Notes on a minibinder for the phenylalanyl-tRNA synthetase alpha subunit

The target is the phenylalanyl-tRNA synthetase subunit alpha from Flavobacterium; the sequence may be one domain of it.

Target sequence: MLIKDDYKQFSLTINSYEFQFSNFKEDLNWLNITIYAQDYENRWKSSGAFLNTFELVNLYNWFLALKNDSMLSSTRIDFLEHELSFSYKGNEQILIVNLDFNFHPNKDKYVYGVDEEYKINFDLKSLELESILSSLEKDLKKYPIR
Starting binder, 74 residues: DEELDYIREKIERVAEANGATPDEVAEKIYALAEQVDDGDRDQTRRALRVLYDLFPNARDAVSRAFNVAIRRLN

This is the structural model for those sequences.
């Protein structure tokens, strides 16, 4: 999916399942993902198995709720791996991409206990939510829960 | 018990990647998991920061072992 305005962007690409086969059910649904992020100060790319198929479904539904305006109050979606999350400030209609640990722009210089999650803000009104939802729907069809 | 085999495998990966023993890794993971309420994002995030400082390599295995430990203790 792609979230962008005139000056900033964030993209999430699903590369593959992490494991084609596993003896552990826990491992069947992890996805290898790549993020690309750009704002006024930073531009970076990072990859890892930091999202699963159940969480992808939840992310789709979270964005669907934003499009349908049913989430007028502030809300947040979190994942098991804490590299990625999304926040919405309902009063301001601001979507926030939160990036931490391996997805933080300072990943090689990241100081655990000091550095906080990195935030990229987008005005919801400037976003193409239909395009975001269409992209996530294609990903859900390509990477179903197994 | 598949869940116990899973966390053991992840702990062994963490131990190998960081030059630690599996017992050292398990001790830290369970000690921190005992302090975290399941579903408490801030507690989990703070604990993961400590674990990643102690075991900077194979962080996917660190987090997965930690999340299973939380689940088993709650």
């Amino acid at each position: 999916m792609l979230i962008k305005d005139d000056y900033k962007q964030f993209s999430l690409t699903i590369n593959s399942y992490e494991f084609q086969f596993s003896n552990f059910k826990e491992d069947l649904n992890w996805l290898n993902i790549t993020i690309y992020a750009q704002d006024y100060e930073n531009r970076w790319k990072s990859s890892g198995a930091f999202l699963n198929t159940f969480e992808l479904v939840n992310l789709y539904n979270w964005f669907l709720a934003l499009k349908n305006d049913s989430m007028l109050s502030s809300t947040r979606i979190d994942f098991l791996e804490h590299e990625l999350s999304f926040s919405y400030k309902g009063n301001e209609q601001i979507l926030i991409v939160n990036l931490d640990f391996n997805f933080h722009p300072n990943k090689d210089k990241y100081v655990y206990g000091v550095d906080e999650e990195y935030k990229i803000n987008f005005d919801l009104k400037s976003l193409e939510l239909e395009s975001i939802l269409s992209s996530l729907e294609k990903d859900l069809k390509k990477y179903p829960i197994r | 018990d598949e869940e116990l085999d899973y966390i053991r495998e992840k702990i062994e990966r963490v131990a190998e990647a960081n030059g630690a023993t599996p017992d050292e890794v398990a001790e830290k993971i369970y000690a921190l998991a005992e302090q975290v309420d399941d579903g408490d994002r801030d507690q989990t995030r703070r604990a993961l920061r400590v674990l990643y400082d102690l075991f900077p390599n194979a962080r996917d295995a660190v987090s997965r072992a930690f999340n299973v430990a939380i689940r088993r203790l709650n």

Every structure described here, and every verdict on binding, was computed rather than measured in a laboratory.

1. The first mutant carried T44S, a substitution on binder helix 3. Predicted affinity increased by a large margin, so S44 entered the parent. In the starting design, T44 only packed against target H82; S44 formed a hydrogen bond with it. Serine keeps threonine's hydroxyl but is smaller, which may have let it fit better beside the histidine. Nearby, binder R41 also turned towards H82 and the backbone of F79, giving up its salt bridge with E117.

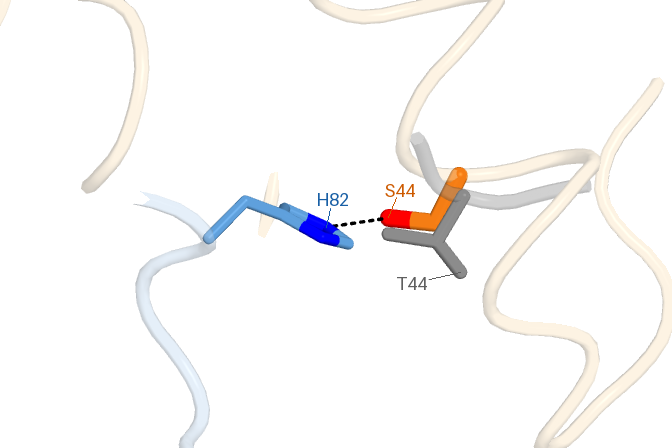
Close-up of T44S beside target H82, with the old side chain in gray, the new one in orange and the target in blue. The close-ups each come from a single predicted structure, whose polar contacts are dashed; the discussion ignores those that don't recur across predictions.

2. The second mutant combined R41A + R64A, on helices 3 and 4. Together they were predicted to be very harmful, and the parent stayed as it was. R41 had a salt bridge with target D78 and hydrogen bonds to H82 and the backbone of F79; A41 kept only some packing on D78. R64 had salt bridges with E18 and E81, packing on W30 and a hydrogen bond to the backbone of A49; A64 had no steady contact. Losing two positive charges from an acidic surface probably hurt, but this mutant cannot divide the cost between them.

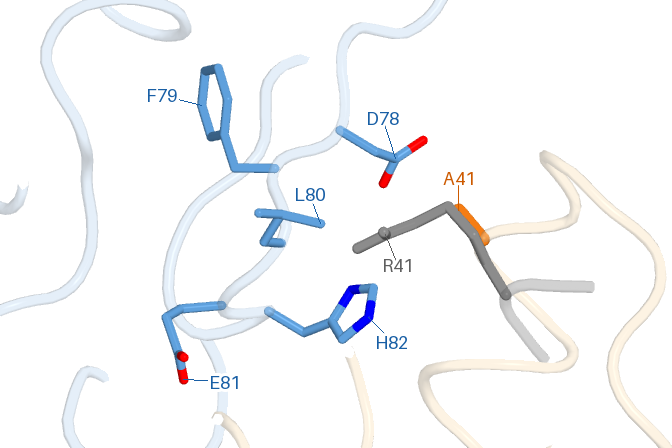
Close-up of R41A, with target D78, F79, L80, E81 and H82.

3. R64E reversed the charge at position 64 on helix 4. This substitution alone was predicted to be very harmful, and R64 remained in the parent. The arginine had been paired with target E18 and E81. A glutamate there would bring negative charge towards negative charge, a likely reason for the loss. The model did not settle on a reliable placement for this mutant, so no new contacts can be read from it.

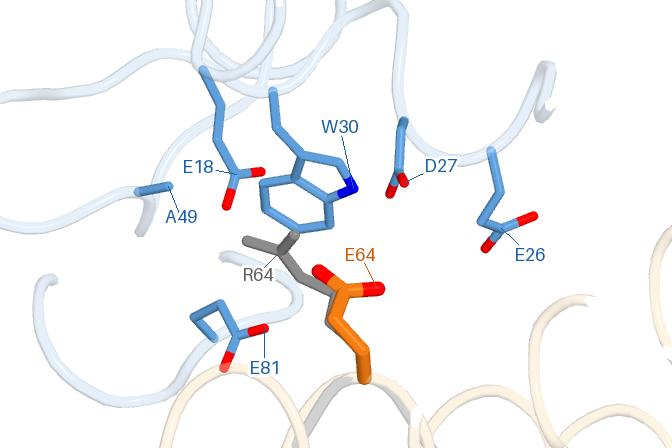
Close-up of R64E, laid onto the parent's pose, with target E18, E26, D27, W30, A49 and E81.

4. R64V put a short, greasy side chain at the same place. Predicted affinity decreased greatly, and the parent did not change. V64 still packed on target W30, but both salt bridges and the hydrogen bond to the backbone of A49 were gone. Binder N67 gained a hydrogen bond to the backbone of L80, which evidently did not make up the difference. The lost charge pairing is the likeliest cause, since valine is neutral.

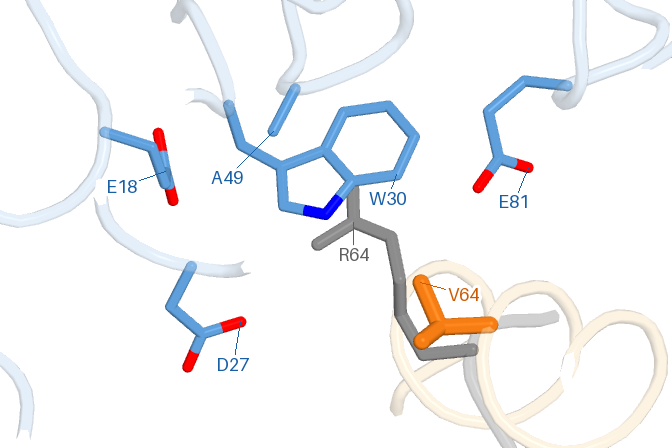
Close-up of R64V, with target E18, D27, W30, A49 and E81.

5. Here Y6R + R49F changed helix 1 and helix 3 at once. The pair was predicted to be very harmful and was not kept. In the parent, Y6 packed on target F24, E26 and D27 and hydrogen-bonded to D27. R49 packed on F101 and G113, made a salt bridge with E116 and hydrogen-bonded to the backbone of D115. The mutant's placement was too uncertain to show what replaced these contacts, and the two effects could not be separated.

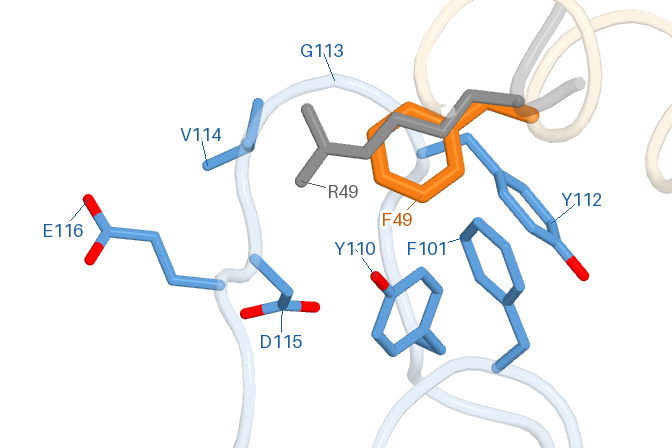
Close-up of R49F, with target F101, Y110, Y112, G113, V114, D115 and E116.

6. Y6M tested position 6 on its own. It too was predicted to be very harmful, leaving Y6 in the parent. M6 still packed on target F24 and E26, but contact with D27 disappeared, including the hydrogen bond. Methionine is greasy enough for F24 but lacks tyrosine's hydroxyl, which may be what this spot misses.

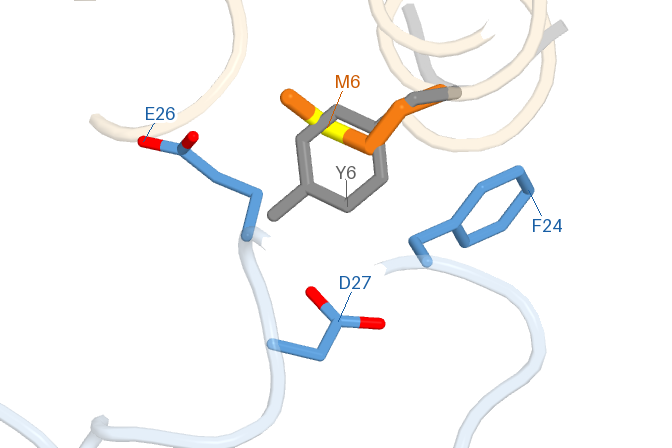
Close-up of Y6M, with target F24, E26 and D27.

7. With R64M, helix 4 received a long but uncharged side chain. Predicted affinity again fell far below the parent's, and the arginine stayed. M64 packed on target W30, as R64 had, yet made no salt bridge with E18 or E81 and no hydrogen bond to the backbone of A49. Length without positive charge was apparently not enough.

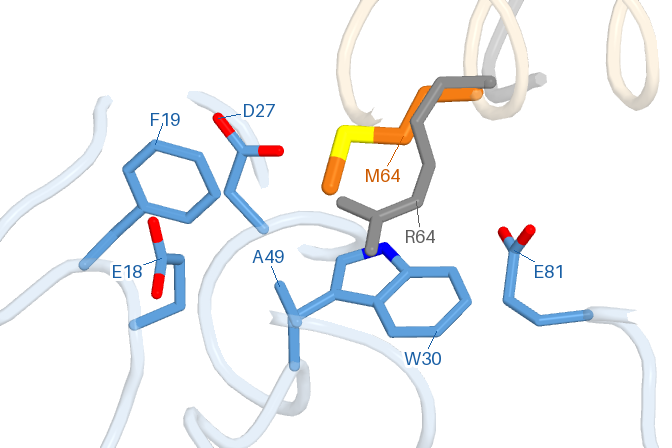
Close-up of R64M, with target E18, F19, D27, W30, A49 and E81.

8. S44G removed the side chain at position 44 on helix 3. The substitution was predicted to be harmful, though less drastically than those at position 64, and S44 was retained. The serine's hydrogen bond to target H82 vanished, and G44 made only marginal contact with that residue. Glycine has no hydroxyl to offer, which plausibly explains the decline.

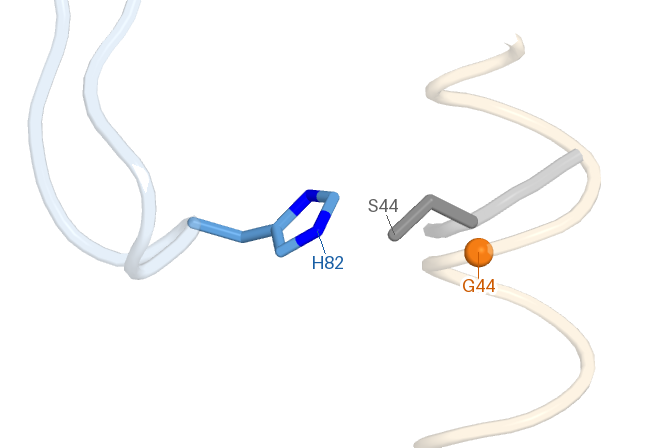
Close-up of S44G beside target H82.

9. L48K replaced a greasy residue on helix 3 with a positively charged one. It was predicted to be helpful, and K48 joined S44 in the parent. L48 had touched target H82 and F101 only lightly. K48 packed on both, formed a salt bridge with E81 and hydrogen-bonded to the backbone of L80. Binder N67 also gained a hydrogen bond to E81. A positive charge near an acidic residue is a reasonable explanation for the gain.

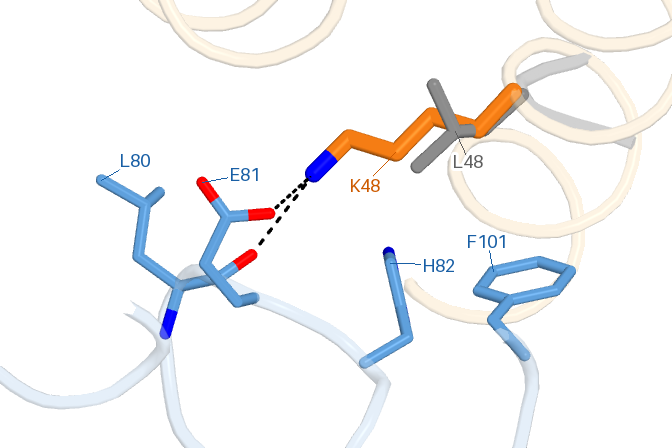
Close-up of L48K, with target L80, E81, H82 and F101.

10. D5F + K48R altered helix 1 and the newly placed lysine on helix 3. Predicted affinity decreased, so neither substitution was carried forward. R48 reproduced all of K48's contacts: the salt bridge with target E81, the hydrogen bond to the backbone of L80, and packing on H82 and F101. F5 had only slight contact with F24, just as D5 had. Around them, R41 lost its contacts with H82 while R45 gained a salt bridge with E116. These contacts do not explain the decline, nor show which substitution caused it.

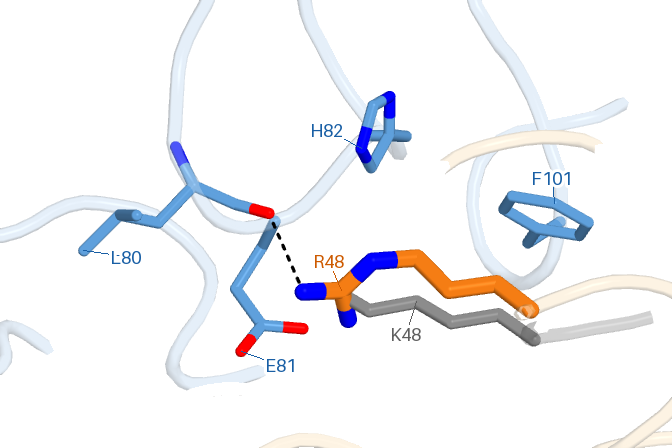
Close-up of K48R, with target L80, E81, H82 and F101.

11. The mutant Y52V + S63K paired a smaller side chain on helix 3 with a charged one on helix 4. It was predicted to be very harmful, and the parent was unchanged. Y52 had packed on target F101; V52 packed on Y112 instead. S63 had hydrogen-bonded to E81, whereas K63 made salt bridges with E81 and E83. Despite those new charge pairs, the binder shifted on the target, and K10 lost its salt bridge with D27. The blame cannot be assigned to either substitution.

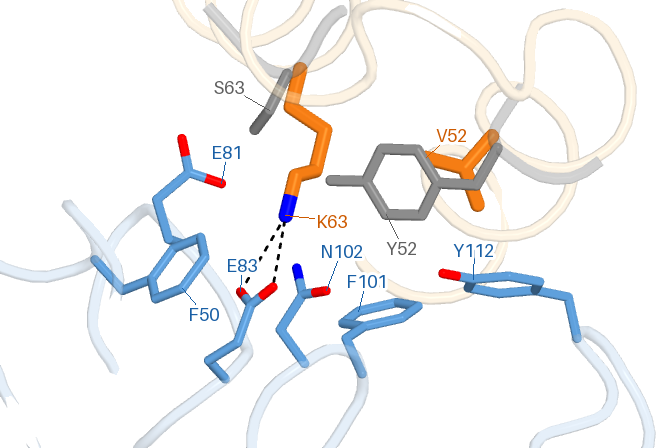
Close-up of S63K and Y52V, with target F50, E81, E83, F101, N102 and Y112.

12. Y6H + V68R changed helix 1 and helix 4 together. Predicted affinity dropped greatly, and both original residues stayed. The modelled binder settled in a different pose: H6 packed on target F19 rather than on F24, E26 and D27, while R68 formed a salt bridge with E18. V68 had made only light contact with E26. Because the whole pose changed, the result says little about either substitution alone.

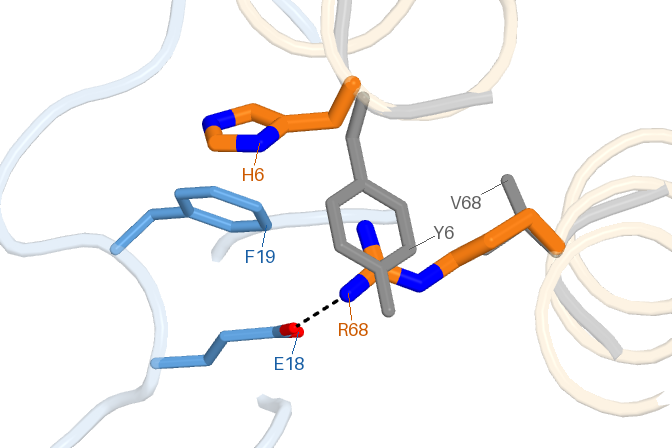
Close-up of Y6H and V68R, the old binder laid onto the new pose, with target E18 and F19.

13. R45T swapped a charged side chain on helix 3 for a small polar one. This was predicted to be harmful, and R45 remained. The arginine had packed on target H82 and F101 and formed a salt bridge with D100. T45 hydrogen-bonded to H82, but S44 lost its own bond to that histidine. R49 took up a salt bridge with D100, so the charge was partly covered; the loss of R45's long, charged side chain may still have cost more.

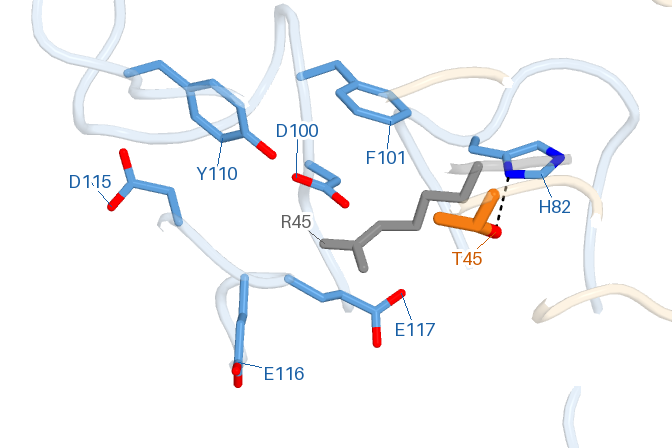
Close-up of R45T, with target H82, D100, F101, Y110, D115, E116 and E117.

14. R64F placed an aromatic ring at position 64. The mutant was predicted to be far worse than the parent, which kept its arginine. Phenylalanine might seem suited to target W30, but it cannot pair with the charges of E18 and E81, a probable reason for the drop. Its placement was not modelled reliably enough to describe new contacts.

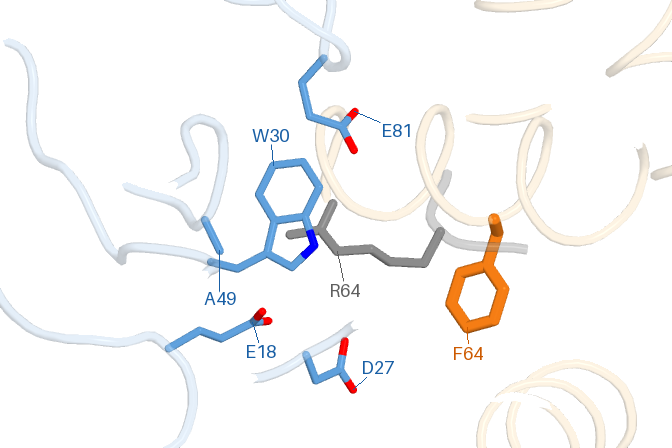
Close-up of R64F, laid onto the parent's pose, with target E18, D27, W30, A49 and E81.

15. R49A cut a long charged side chain on helix 3 down to a methyl group. It was predicted to be helpful, and A49 entered the parent. R49 had packed on target F101 and Y112 and hydrogen-bonded to Y110 and to the backbone of D115. A49 kept only the packing on Y112. The contact list alone would suggest a loss, so it does not explain the improvement.

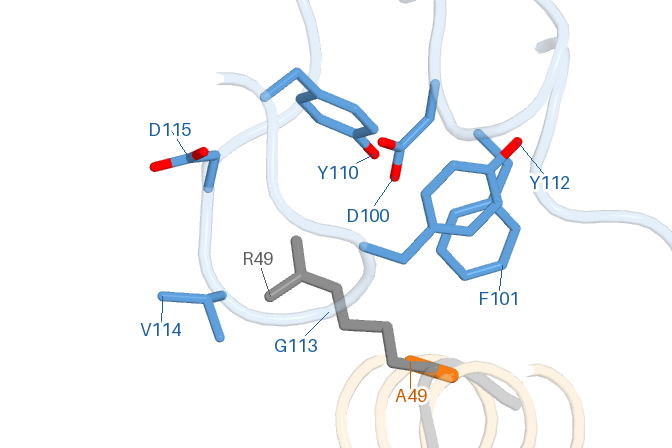
Close-up of R49A, with target D100, F101, Y110, Y112, G113, V114 and D115.

16. E9D shortened an acidic side chain on helix 1. The substitution was predicted to be harmless, with no real change in affinity, and the parent kept E9. Both residues packed on target F24 and both carry a negative charge, which fits the flat result.

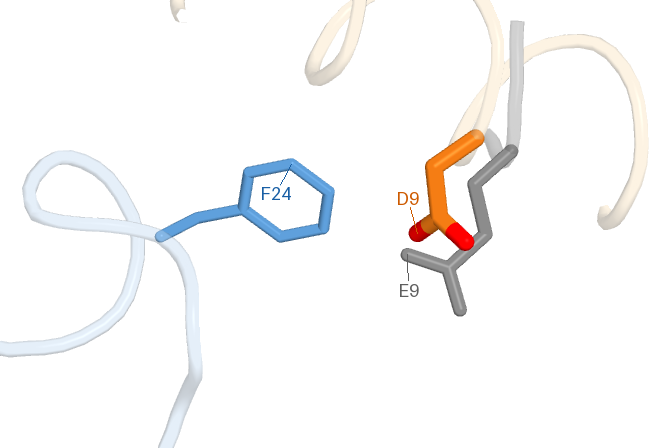
Close-up of E9D beside target F24.

17. E9S + D53N removed negative charges from helix 1 and helix 3. Together they were predicted to be helpful, and both were adopted. S9 still packed on target F24, as E9 had. D53 had made no steady contact, whereas N53 hydrogen-bonded to the backbone of Y112. That new bond may contribute, but the mutant does not separate the two effects.

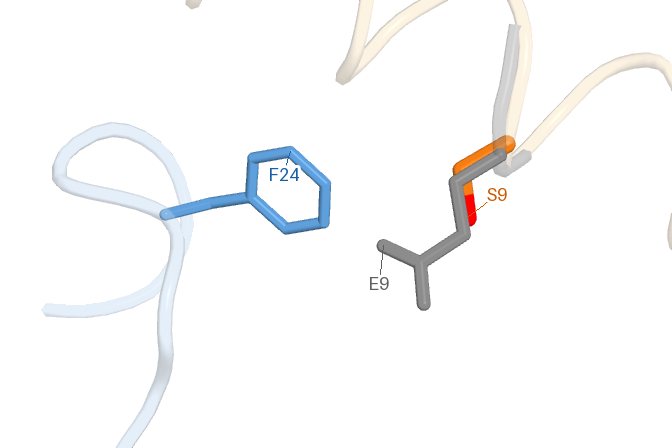
Close-up of E9S beside target F24.

This last mutant was the best overall, with T44S, L48K, R49A, E9S and D53N all in place. Its predicted affinity was far above that of the starting design.

Final binder: DEELDYIRSKIERVAEANGATPDEVAEKIYALAEQVDDGDRDQSRRAKAVLYNLFPNARDAVSRAFNVAIRRLN

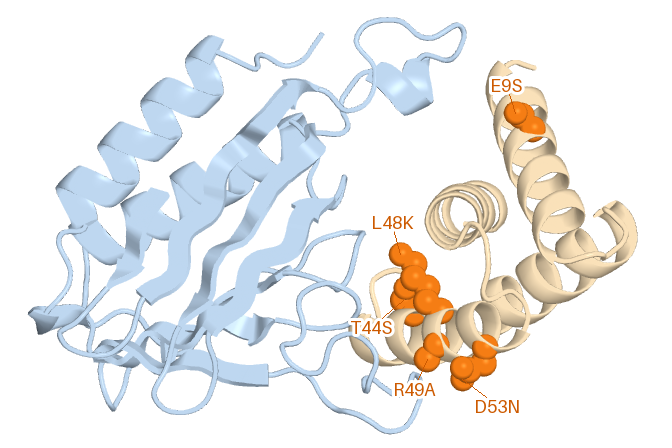
The whole final complex, target in pale blue and binder in pale orange, with side chains that differ from the start shown as orange spheres.

What this target wants from a binder

The predictions favor positive charge against the target's acidic patches. R64 is the clearest case: alanine (alongside R41A), glutamate, valine, methionine and phenylalanine all fell far behind, so the arginine facing E18 and E81 should stay. Lysine at 48 suits E81 better than leucine; arginine there remains unresolved, because it was tried only with D5F. R45 is favored over threonine near D100. Positive charge is not welcome everywhere, however, since alanine beat arginine at 49.

Position 6 favors tyrosine, which joins packing on F24 to a hydrogen bond with D27. Methionine alone was much worse; arginine and histidine also failed, but in combined mutants. Position 44 favors a small hydroxyl side chain beside H82: serine surpassed both threonine and glycine.

At position 9, aspartate changed nothing, while serine came with a gain shared with D53N. Y52V and S63K are best avoided as a pair, though neither was judged alone. Above all, the predictions warn against giving up R64's charge or Y6's mixed character for greasy contact alone.